# Mutating a minibinder against an acyl carrier protein

Target, the acyl carrier protein of Coprothermobacter proteolyticus: MEREKIFQELKNILKDTVTVEEEEITMESDLVNDLNLDSLDLVDLALSVEQVFGFEFSDEQLQQIKTVKDVVDIIESNLYTK

Starting binder, 68 residues: PPYPGVSEEEQAEYEIEQLRIGRALKRGEDREEVFRRAEDLLKEVKEAGFLDPMVINALEQIMVMAAQ

In silico complex, binder last:
């Protein structure tokens, strides 16, 4: 799955999981500071991403995620390890 | 900002444990155990001076949700 398709799927997950507008979501968006997610929102987002893309985040990966791009990078890395 | 007396490794460990407890809550694990883990970590971070609002607020919210 190409990065642009991963990004579009992630945008859909964000809109369904948290209160954000599509216009706020860019690759550079900071999940906490730009999109106003709190820690439990991040957990909810992670669980939704895991279900859609079929992998599990480590706790260390979750702690290190800051931007939308960070999530896309992790998704992409898990898709290419098959 | 840095928290005096709390190393970067200690900060990361607190953040990771808080995320583990949050995941346990959202996965429907034992609520009494989730509550206790959140309460213990909240006490630990306060005693250490790691007063990060994001971590503290999350632990307090977890305790409220686990008690319902």
């Amino acid at each position: 799955m190409e990065r642009e398709k991963i990004f579009q799927e992630l945008k859909n997950i964000l809109k369904d999981t948290v209160t954000v507008e599509e216009e706020e979501i860019t690759m550079e968006s900071d999940l906490v500071n730009d999109l106003n997610l709190d820690s439990l929102d991040l957990v909810d987002l992670a669980l939704s991403v895991e279900q859609v893309f079929g992998f599990e985040f480590s706790d260390e990966q979750l702690q290190q995620i800051k931007t939308v791009k960070d999530v896309v990078d992790i998704i992409e890395s898990n898709l290419y390890t098959k | 900002p840095p928290y005096p007396g709390v190393s970067e490794e200690e900060q990361a460990e607190y953040e990771i444990e808080q995320l583990r407890i949050g995941r346990a809550l959202k996965r429907g694990e034992d609520r009494e155990e989730v509550f206790r883990r959140a309460e213990d970590l909240l006490k630990e971070v306060k005693e250490a001076g790691f007063l990060d609002p994001m971590v503290i607020n999350a632990l307090e919210q977890i305790m409220v949700m686990a008690a319902q």

The target site combined hydrophobic side chains (Leu40, Val43, Leu47, Leu62) with acidic ones (Asp38, Asp44, Glu50, Asp59) and the polar Ser39 and Gln63. The binder met it mainly through helix 1, with support from helix 3.

All structures and binding outcomes here were computed, not measured. Each variant was made from the best design so far, the incumbent, and compared with it. Mutations were carried forward only where stated.

## Variant 1: p.Pro2Asn + p.Gln61Arg

The predicted interaction of this variant lost much strength against the starting design. Binder position 2, in a loop, had no steady contact before or after. In helix 3, Arg61 lay against target Leu40, as glutamine had, and added salt bridges to target Asp38 and Asp41. These apparently favorable contacts did not explain the loss.

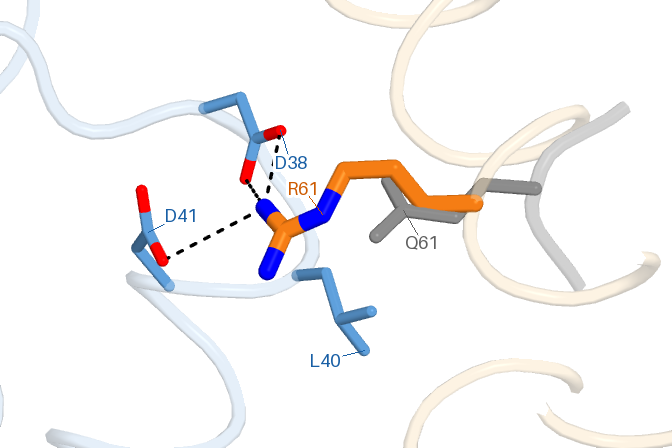
The p.Gln61Arg mutation, old side chain gray and new orange, with target Asp38, Leu40 and Asp41 in blue. Only one of the repeated predictions is pictured each time, with dashes for its possible hydrogen bonds; the text counts only contacts that most of the models share.

## Variant 2: p.Gln18Asn + p.Met65Phe

Carrying these mutations, the binder was greatly impaired in predicted binding. Its Gln18, in helix 1, had hydrogen-bonded to target Ser39, while Met65, in helix 3, had grazed target Leu40. The variant could not be placed reliably, so a shortened amide or an oversized ring remained only possible causes.

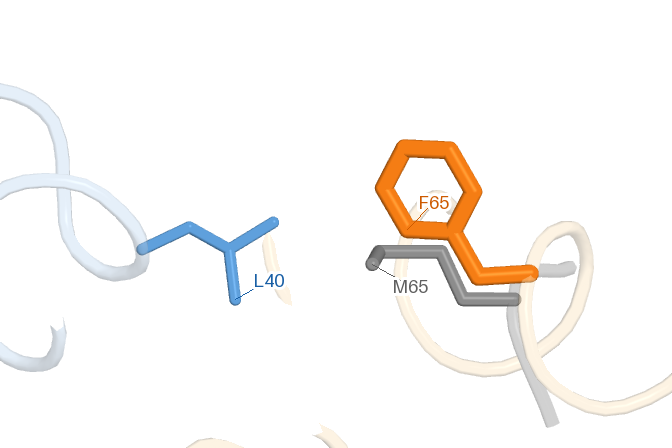
The p.Met65Phe mutation beside target Leu40.

## Variant 3: p.Arg20Lys + p.Lys26Arg + p.Met54Phe

Modelled binding after these mutations was about on par with the incumbent's. In helix 1, Lys20 kept the salt bridge to target Asp59, though not to target Glu60, and Arg26 kept the bridge to target Asp44. In helix 3, Phe54 covered target Val32, Asp38 and Ser39 as methionine had. Conserving charge and hydrophobic character apparently sufficed, but the incumbent stayed.

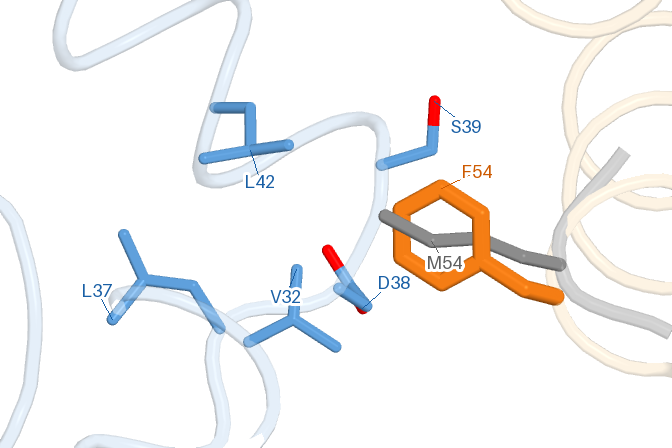
The p.Met54Phe mutation with target Val32, Asp38 and Ser39.

## Variant 4: p.Gln18Glu + p.Gly22Ile

The computed interaction gained strength, and this variant became the incumbent. Binder Gly22, in helix 1, had scarcely reached target Leu40 and Val43; isoleucine packed against both and against target Ser39. Binder Glu18 preserved the hydrogen bond to that serine. Covering hydrophobic surface that glycine had left open was the likely benefit, although neither mutation was tested alone.

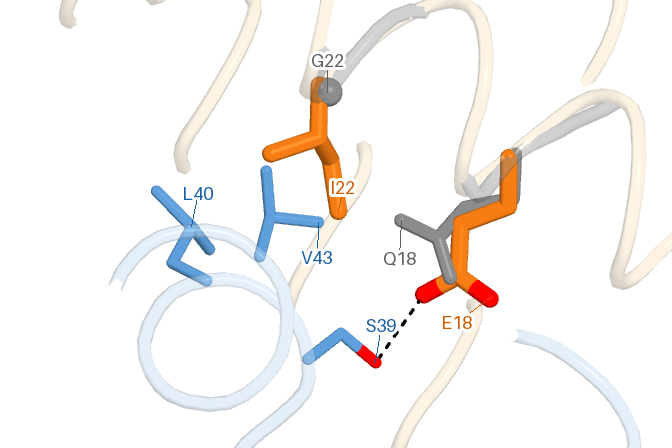
The p.Gly22Ile + p.Gln18Glu mutations with target Ser39, Leu40 and Val43.

## Variant 5: p.Glu15Arg + p.Arg23Tyr

With this helix 1 pair, the binder improved in predicted binding, and both mutations were kept. Its Arg23 had formed salt bridges with target Glu50 and Asp59. Tyr23 instead packed against target Val43, Leu47 and Glu50, hydrogen-bonding to the last, while binder Arg20 took over Arg23's hydrogen bond to the target Phe57 backbone. Binder position 15 lost its contact with target Gln63. A ring tipped with a hydroxyl plausibly suited this hydrophobic patch and its acidic edge.

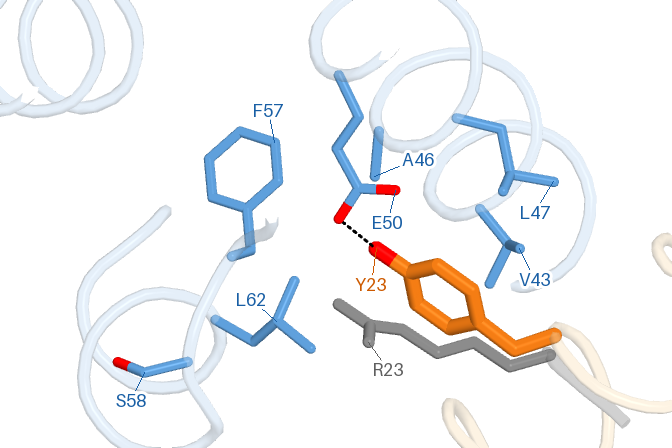
The p.Arg23Tyr mutation with target Val43, Leu47, Glu50 and Phe57.

## Variant 6: p.Glu18Gln + p.Lys26Trp

Predicted binding after these mutations was far worse than the incumbent's, and no dependable pose emerged. Binder Lys26 had paired with target Asp44 and rested on target Leu47. Glutamine at position 18 had reached target Ser39 in the starting design, so suspicion fell on the bulky, uncharged tryptophan.

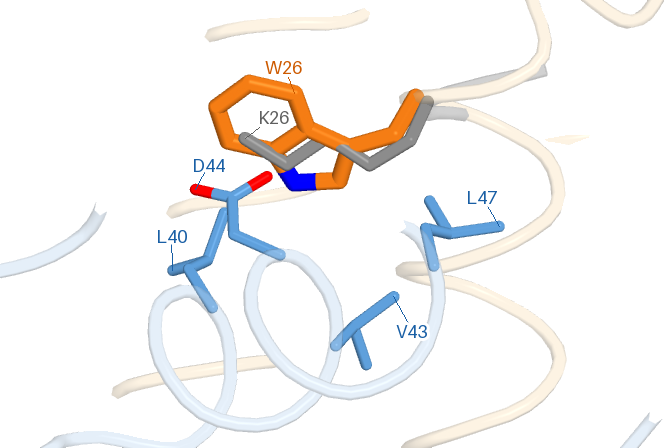
The p.Lys26Trp mutation, overlaid on the incumbent's pose, with target Leu40, Val43, Asp44 and Leu47.

## Variant 7: p.Arg20Glu + p.Ile22Thr + p.Ala58Ser

The modelled interaction weakened sharply against the incumbent's. Binder Glu20 gave up arginine's salt bridge and backbone hydrogen bond and put a negative charge near target Asp59. Binder Thr22 still met target Leu40 and Val43 but lost target Ser39, while Ser58, in helix 3, made only glancing contact. Charge repulsion and poorer hydrophobic packing probably both contributed.

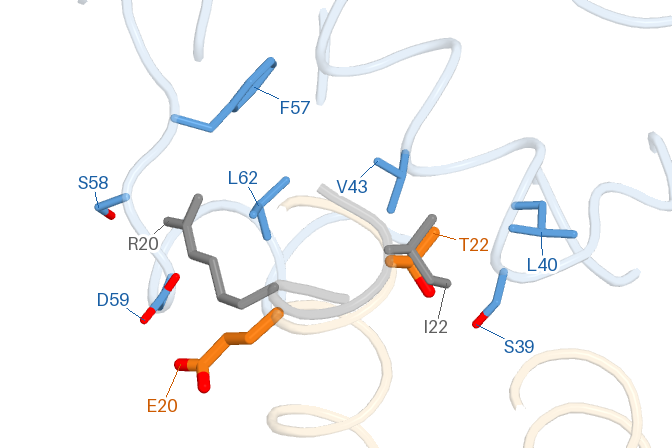
The p.Ile22Thr + p.Arg20Glu mutations with target Ser39, Leu40, Val43 and Asp59.

## Variant 8: p.Tyr23Asn + p.Met65Gln

Carrying these mutations, the binder was severely impaired in computed binding, and its placement was uncertain. In the incumbent, Tyr23 covered target Val43 and Leu47, and Met65 lay against target Leu40. Polar amides were presumably poor partners for those nonpolar surfaces.

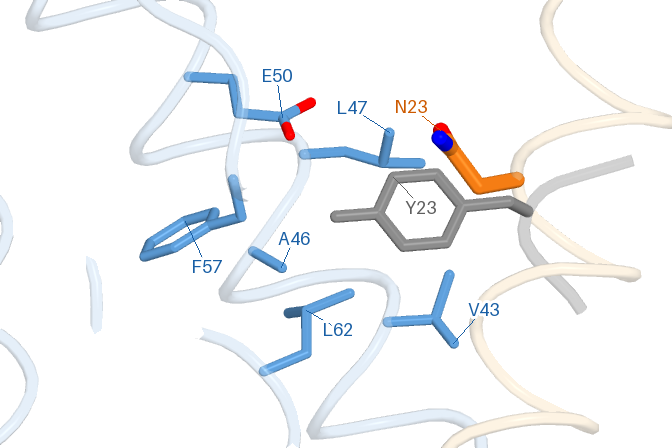
The p.Tyr23Asn mutation with target Val43, Leu47 and Glu50.

## Variant 9: p.Ile16Leu + p.Tyr23Thr

Binding after this pair was predicted to be far worse than the incumbent's. In helix 1, Leu16 retained isoleucine's contacts with target Asp59, Leu62 and Gln63. Binder Thr23, however, only brushed target Val43 and Leu47 and lost the hydrogen bond to target Glu50. Binder Arg20 also released the target backbone. Loss of the ring's reach seemed the likelier cause.

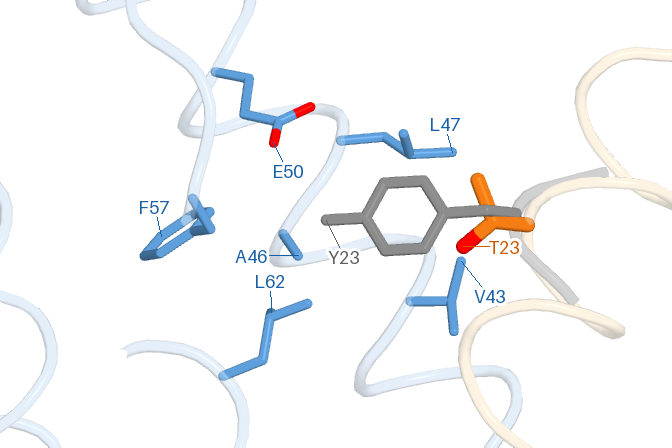
The p.Tyr23Thr mutation with target Val43, Leu47 and Glu50.

## Variant 10: p.Pro1Ser + p.Ile16Val + p.Glu18Gln

The predicted interaction gained strength, and all three mutations passed into the new incumbent. Binder Ser1 had no steady contact, Val16 kept target Asp59, Leu62 and Gln63, and Gln18 kept the hydrogen bond to target Ser39. The contacts therefore did not explain the gain, though removing a negative charge near an acidic target may have helped. The result also pointed further to tryptophan as the problem in variant 6.

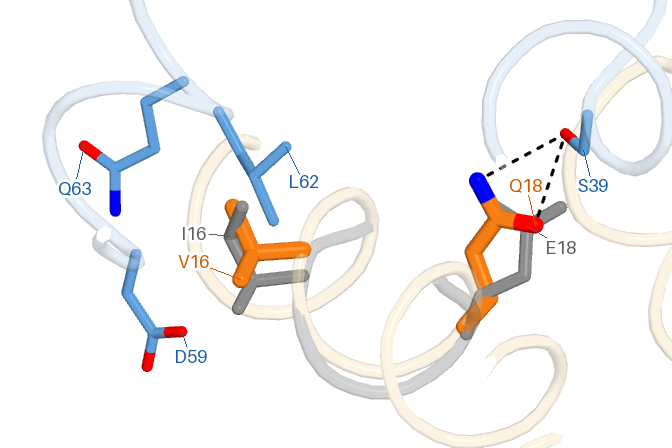
The p.Ile16Val + p.Glu18Gln mutations with target Ser39, Asp59, Leu62 and Gln63.

## Variant 11: p.Ile22Val + p.Ala58Leu

With these mutations, the binder was greatly impaired in modelled binding and had no trustworthy pose. Valine removed a carbon from the side chain covering target Ser39, Leu40 and Val43. Leucine added bulk where binder Ala58 had just reached target Ser39. Either a gap or crowding could have been responsible.

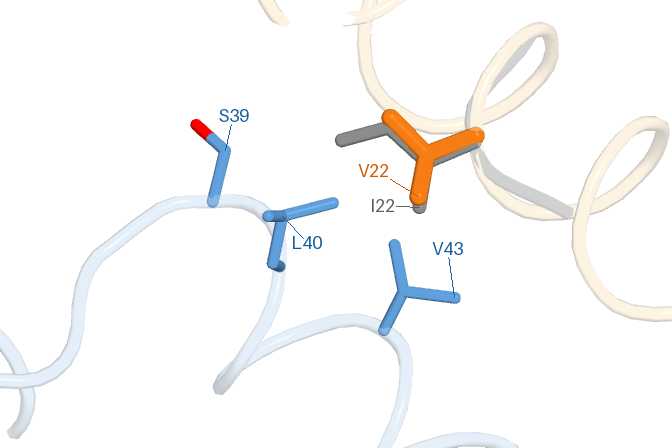
The p.Ile22Val mutation with target Ser39, Leu40 and Val43.

## Variant 12: p.Ala12Val + p.Ile22Val

Computed binding after this pair was far worse than the incumbent's. In helix 1, Val12 touched target Gln63 as alanine had, whereas Val22 held target Leu40 and Val43 but lost target Ser39. Together with variant 11, this suggested that isoleucine's extra carbon mattered, without isolating it.

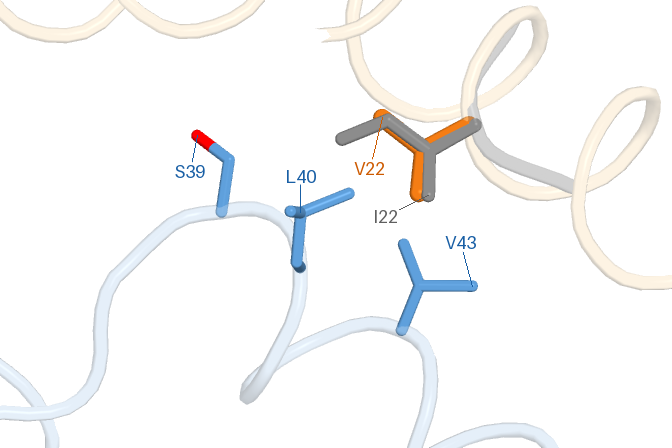
The p.Ile22Val mutation beside target Ser39, Leu40 and Val43.

## Variant 13: p.Ile22Leu + p.Ala58Asp + p.Gln61Asn

The predicted interaction lost much of the incumbent's strength. Binder Leu22 kept isoleucine's partners. Binder Asp58 gained a hydrogen bond to target Ser39, but Gln18 lost its own. Helix 3 also loosened: Asn61 left target Leu40, and Met54 left target Val32 and Asp38. That loosening, the added negative charge or leucine's different shape might each have contributed.

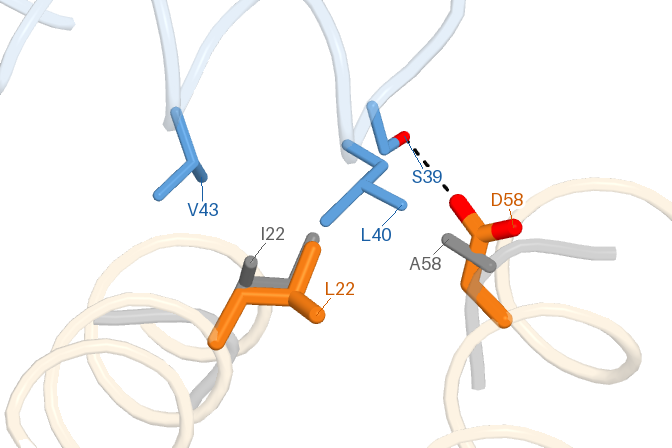
The p.Ile22Leu + p.Ala58Asp mutations with target Ser39, Leu40 and Val43.

## Variant 14: p.Ile22Leu + p.Tyr23Thr

Carrying this pair, the binder was heavily impaired in predicted binding. Its Leu22 again kept the same partners, but Thr23 hardly reached target Val43 and Leu47, and binder Gln61 and Met65 came away from target Leu40. As in variant 9, the missing tyrosine offered an explanation, leaving leucine's own effect unresolved.

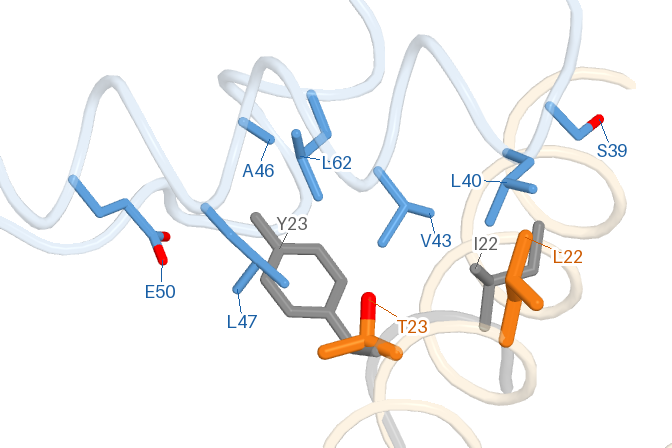
The p.Ile22Leu + p.Tyr23Thr mutations with target Leu40, Val43, Leu47 and Glu50.

## Variant 15: p.Ala12Leu + p.Val16Ala + p.Arg20Lys

Modelled binding after these mutations fell far below the incumbent's. Binder Leu12 lost target Gln63, and Ala16 lost target Asp59 and Leu62. Binder Lys20 kept the salt bridge to target Asp59 but not the hydrogen bond to the target Phe57 backbone. This stretch of helix 1 probably suffered from the combined losses.

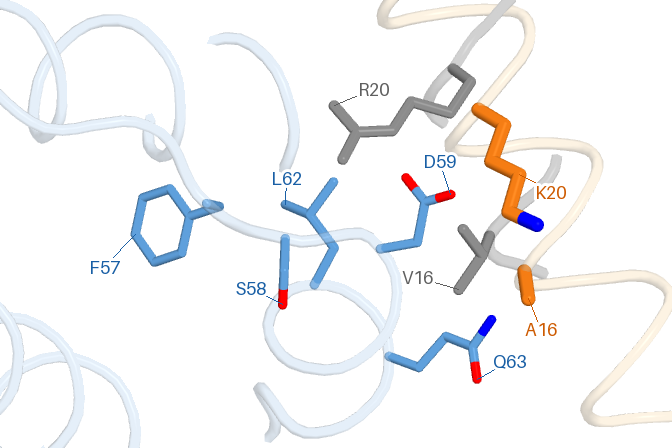
The p.Arg20Lys + p.Val16Ala mutations with target Phe57, Asp59, Leu62 and Gln63.

## Variant 16: p.Gln18Asn + p.Ile22Gln

The computed interaction was much weaker than the incumbent's, and the binder could not be positioned with confidence. Its Asn18 may have been too short to reach target Ser39, a possibility shared with variant 2. Its Gln22 put a polar amide where isoleucine had covered target Leu40 and Val43, a likely mismatch.

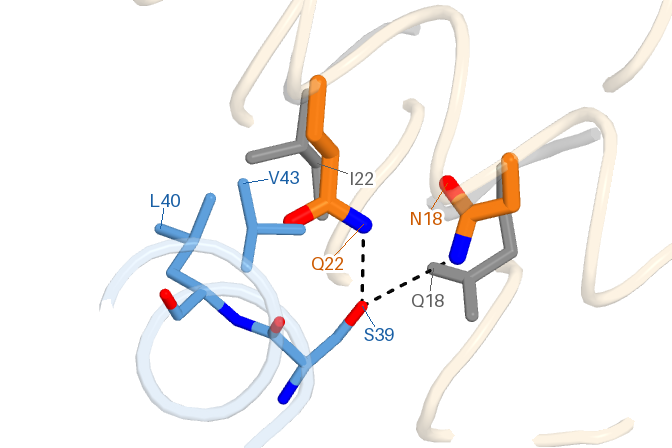
The p.Ile22Gln + p.Gln18Asn mutations with target Ser39, Leu40 and Val43.

## Variant 17: p.Gln18Glu + p.Arg20Lys + p.Gln61Ser

With these mutations, the binder was greatly impaired in predicted binding. Its Glu18 still bonded to target Ser39 but restored a negative charge, Lys20 lost the target Phe57 backbone, and Ser61 lost target Leu40. Lysine had been tolerated in variant 3, before Arg20 acquired its backbone bond, so its cost may have depended on its neighbors.

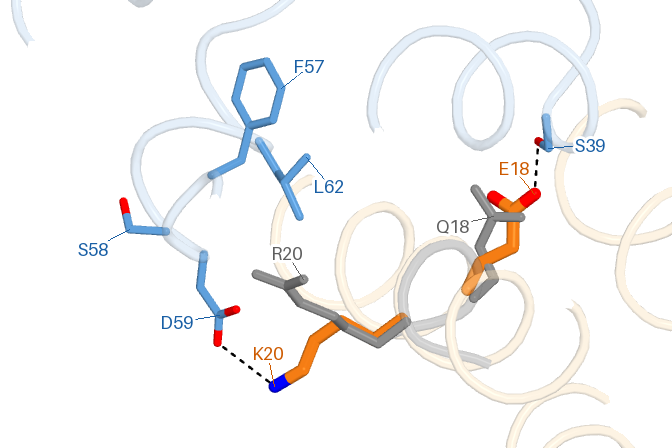
The p.Arg20Lys + p.Gln18Glu mutations with target Ser39, Phe57 and Asp59.

## Variant 18: p.Leu19Asn + p.Tyr23Met

Binding after this pair was expected to be far worse than the incumbent's. In helix 1, Asn19 kept target Val43 but lost target Ser39. Binder Met23 packed against target Val43, Leu47 and Leu62 but lacked the hydrogen bond to target Glu50, and binder Arg20 lost its backbone bond. Hydrophobic contact alone may have been insufficient at position 23, though the polar Asn19 could equally have been the cause.

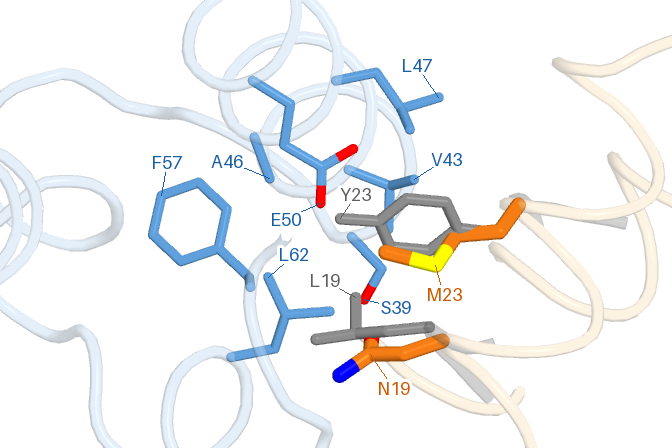
The p.Tyr23Met + p.Leu19Asn mutations with target Ser39, Val43, Leu47, Glu50 and Leu62.

## The resulting design

Variant 10 was the best design overall: SPYPGVSEEEQAEYRVEQLRIIYALKRGEDREEVFRRAEDLLKEVKEAGFLDPMVINALEQIMVMAAQ

It differed from the start by p.Pro1Ser + p.Glu15Arg + p.Ile16Val + p.Gly22Ile + p.Arg23Tyr, position 18 having returned to glutamine. Its predicted binding was far better than the starting design's, and its interface was modelled confidently.

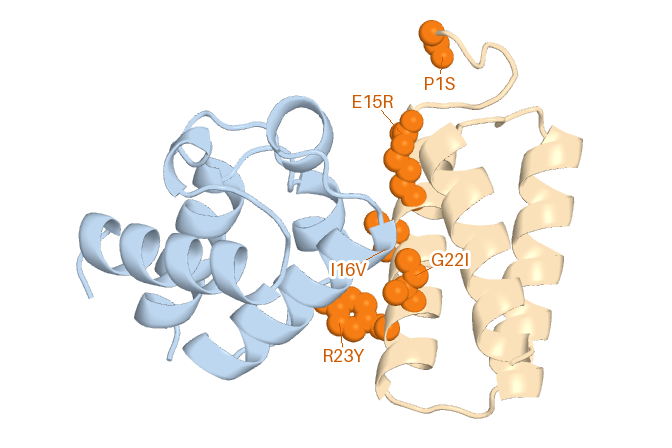
The final complex, target pale blue and binder pale orange, with side chains that differ from the start as orange spheres.

## What the target wants from a binder

The predictions favored a helix 1 with a hydrophobic center: Ile22 over target Ser39, Leu40 and Val43, Leu19 beside it, and Tyr23 spanning target Val43 and Leu47 to hydrogen-bond with target Glu50. Around these they favored binder Val16 against target Leu62, a neutral Gln18 reaching target Ser39, and positive charges at binder positions 20 and 26 facing target Asp59 and Asp44, with Arg20 also holding the target backbone. Helix 3 added a large hydrophobic residue at position 54, and Gln61 and Met65 against target Leu40.

Because mutations came in groups, these preferences were inferences. The predictions disfavored variants with smaller or polar residues at binder position 22, replacements for Tyr23, shortened side chains at 18 or 61, an acid at 20 or tryptophan at 26. Extra salt bridges alone did not guarantee better predicted binding.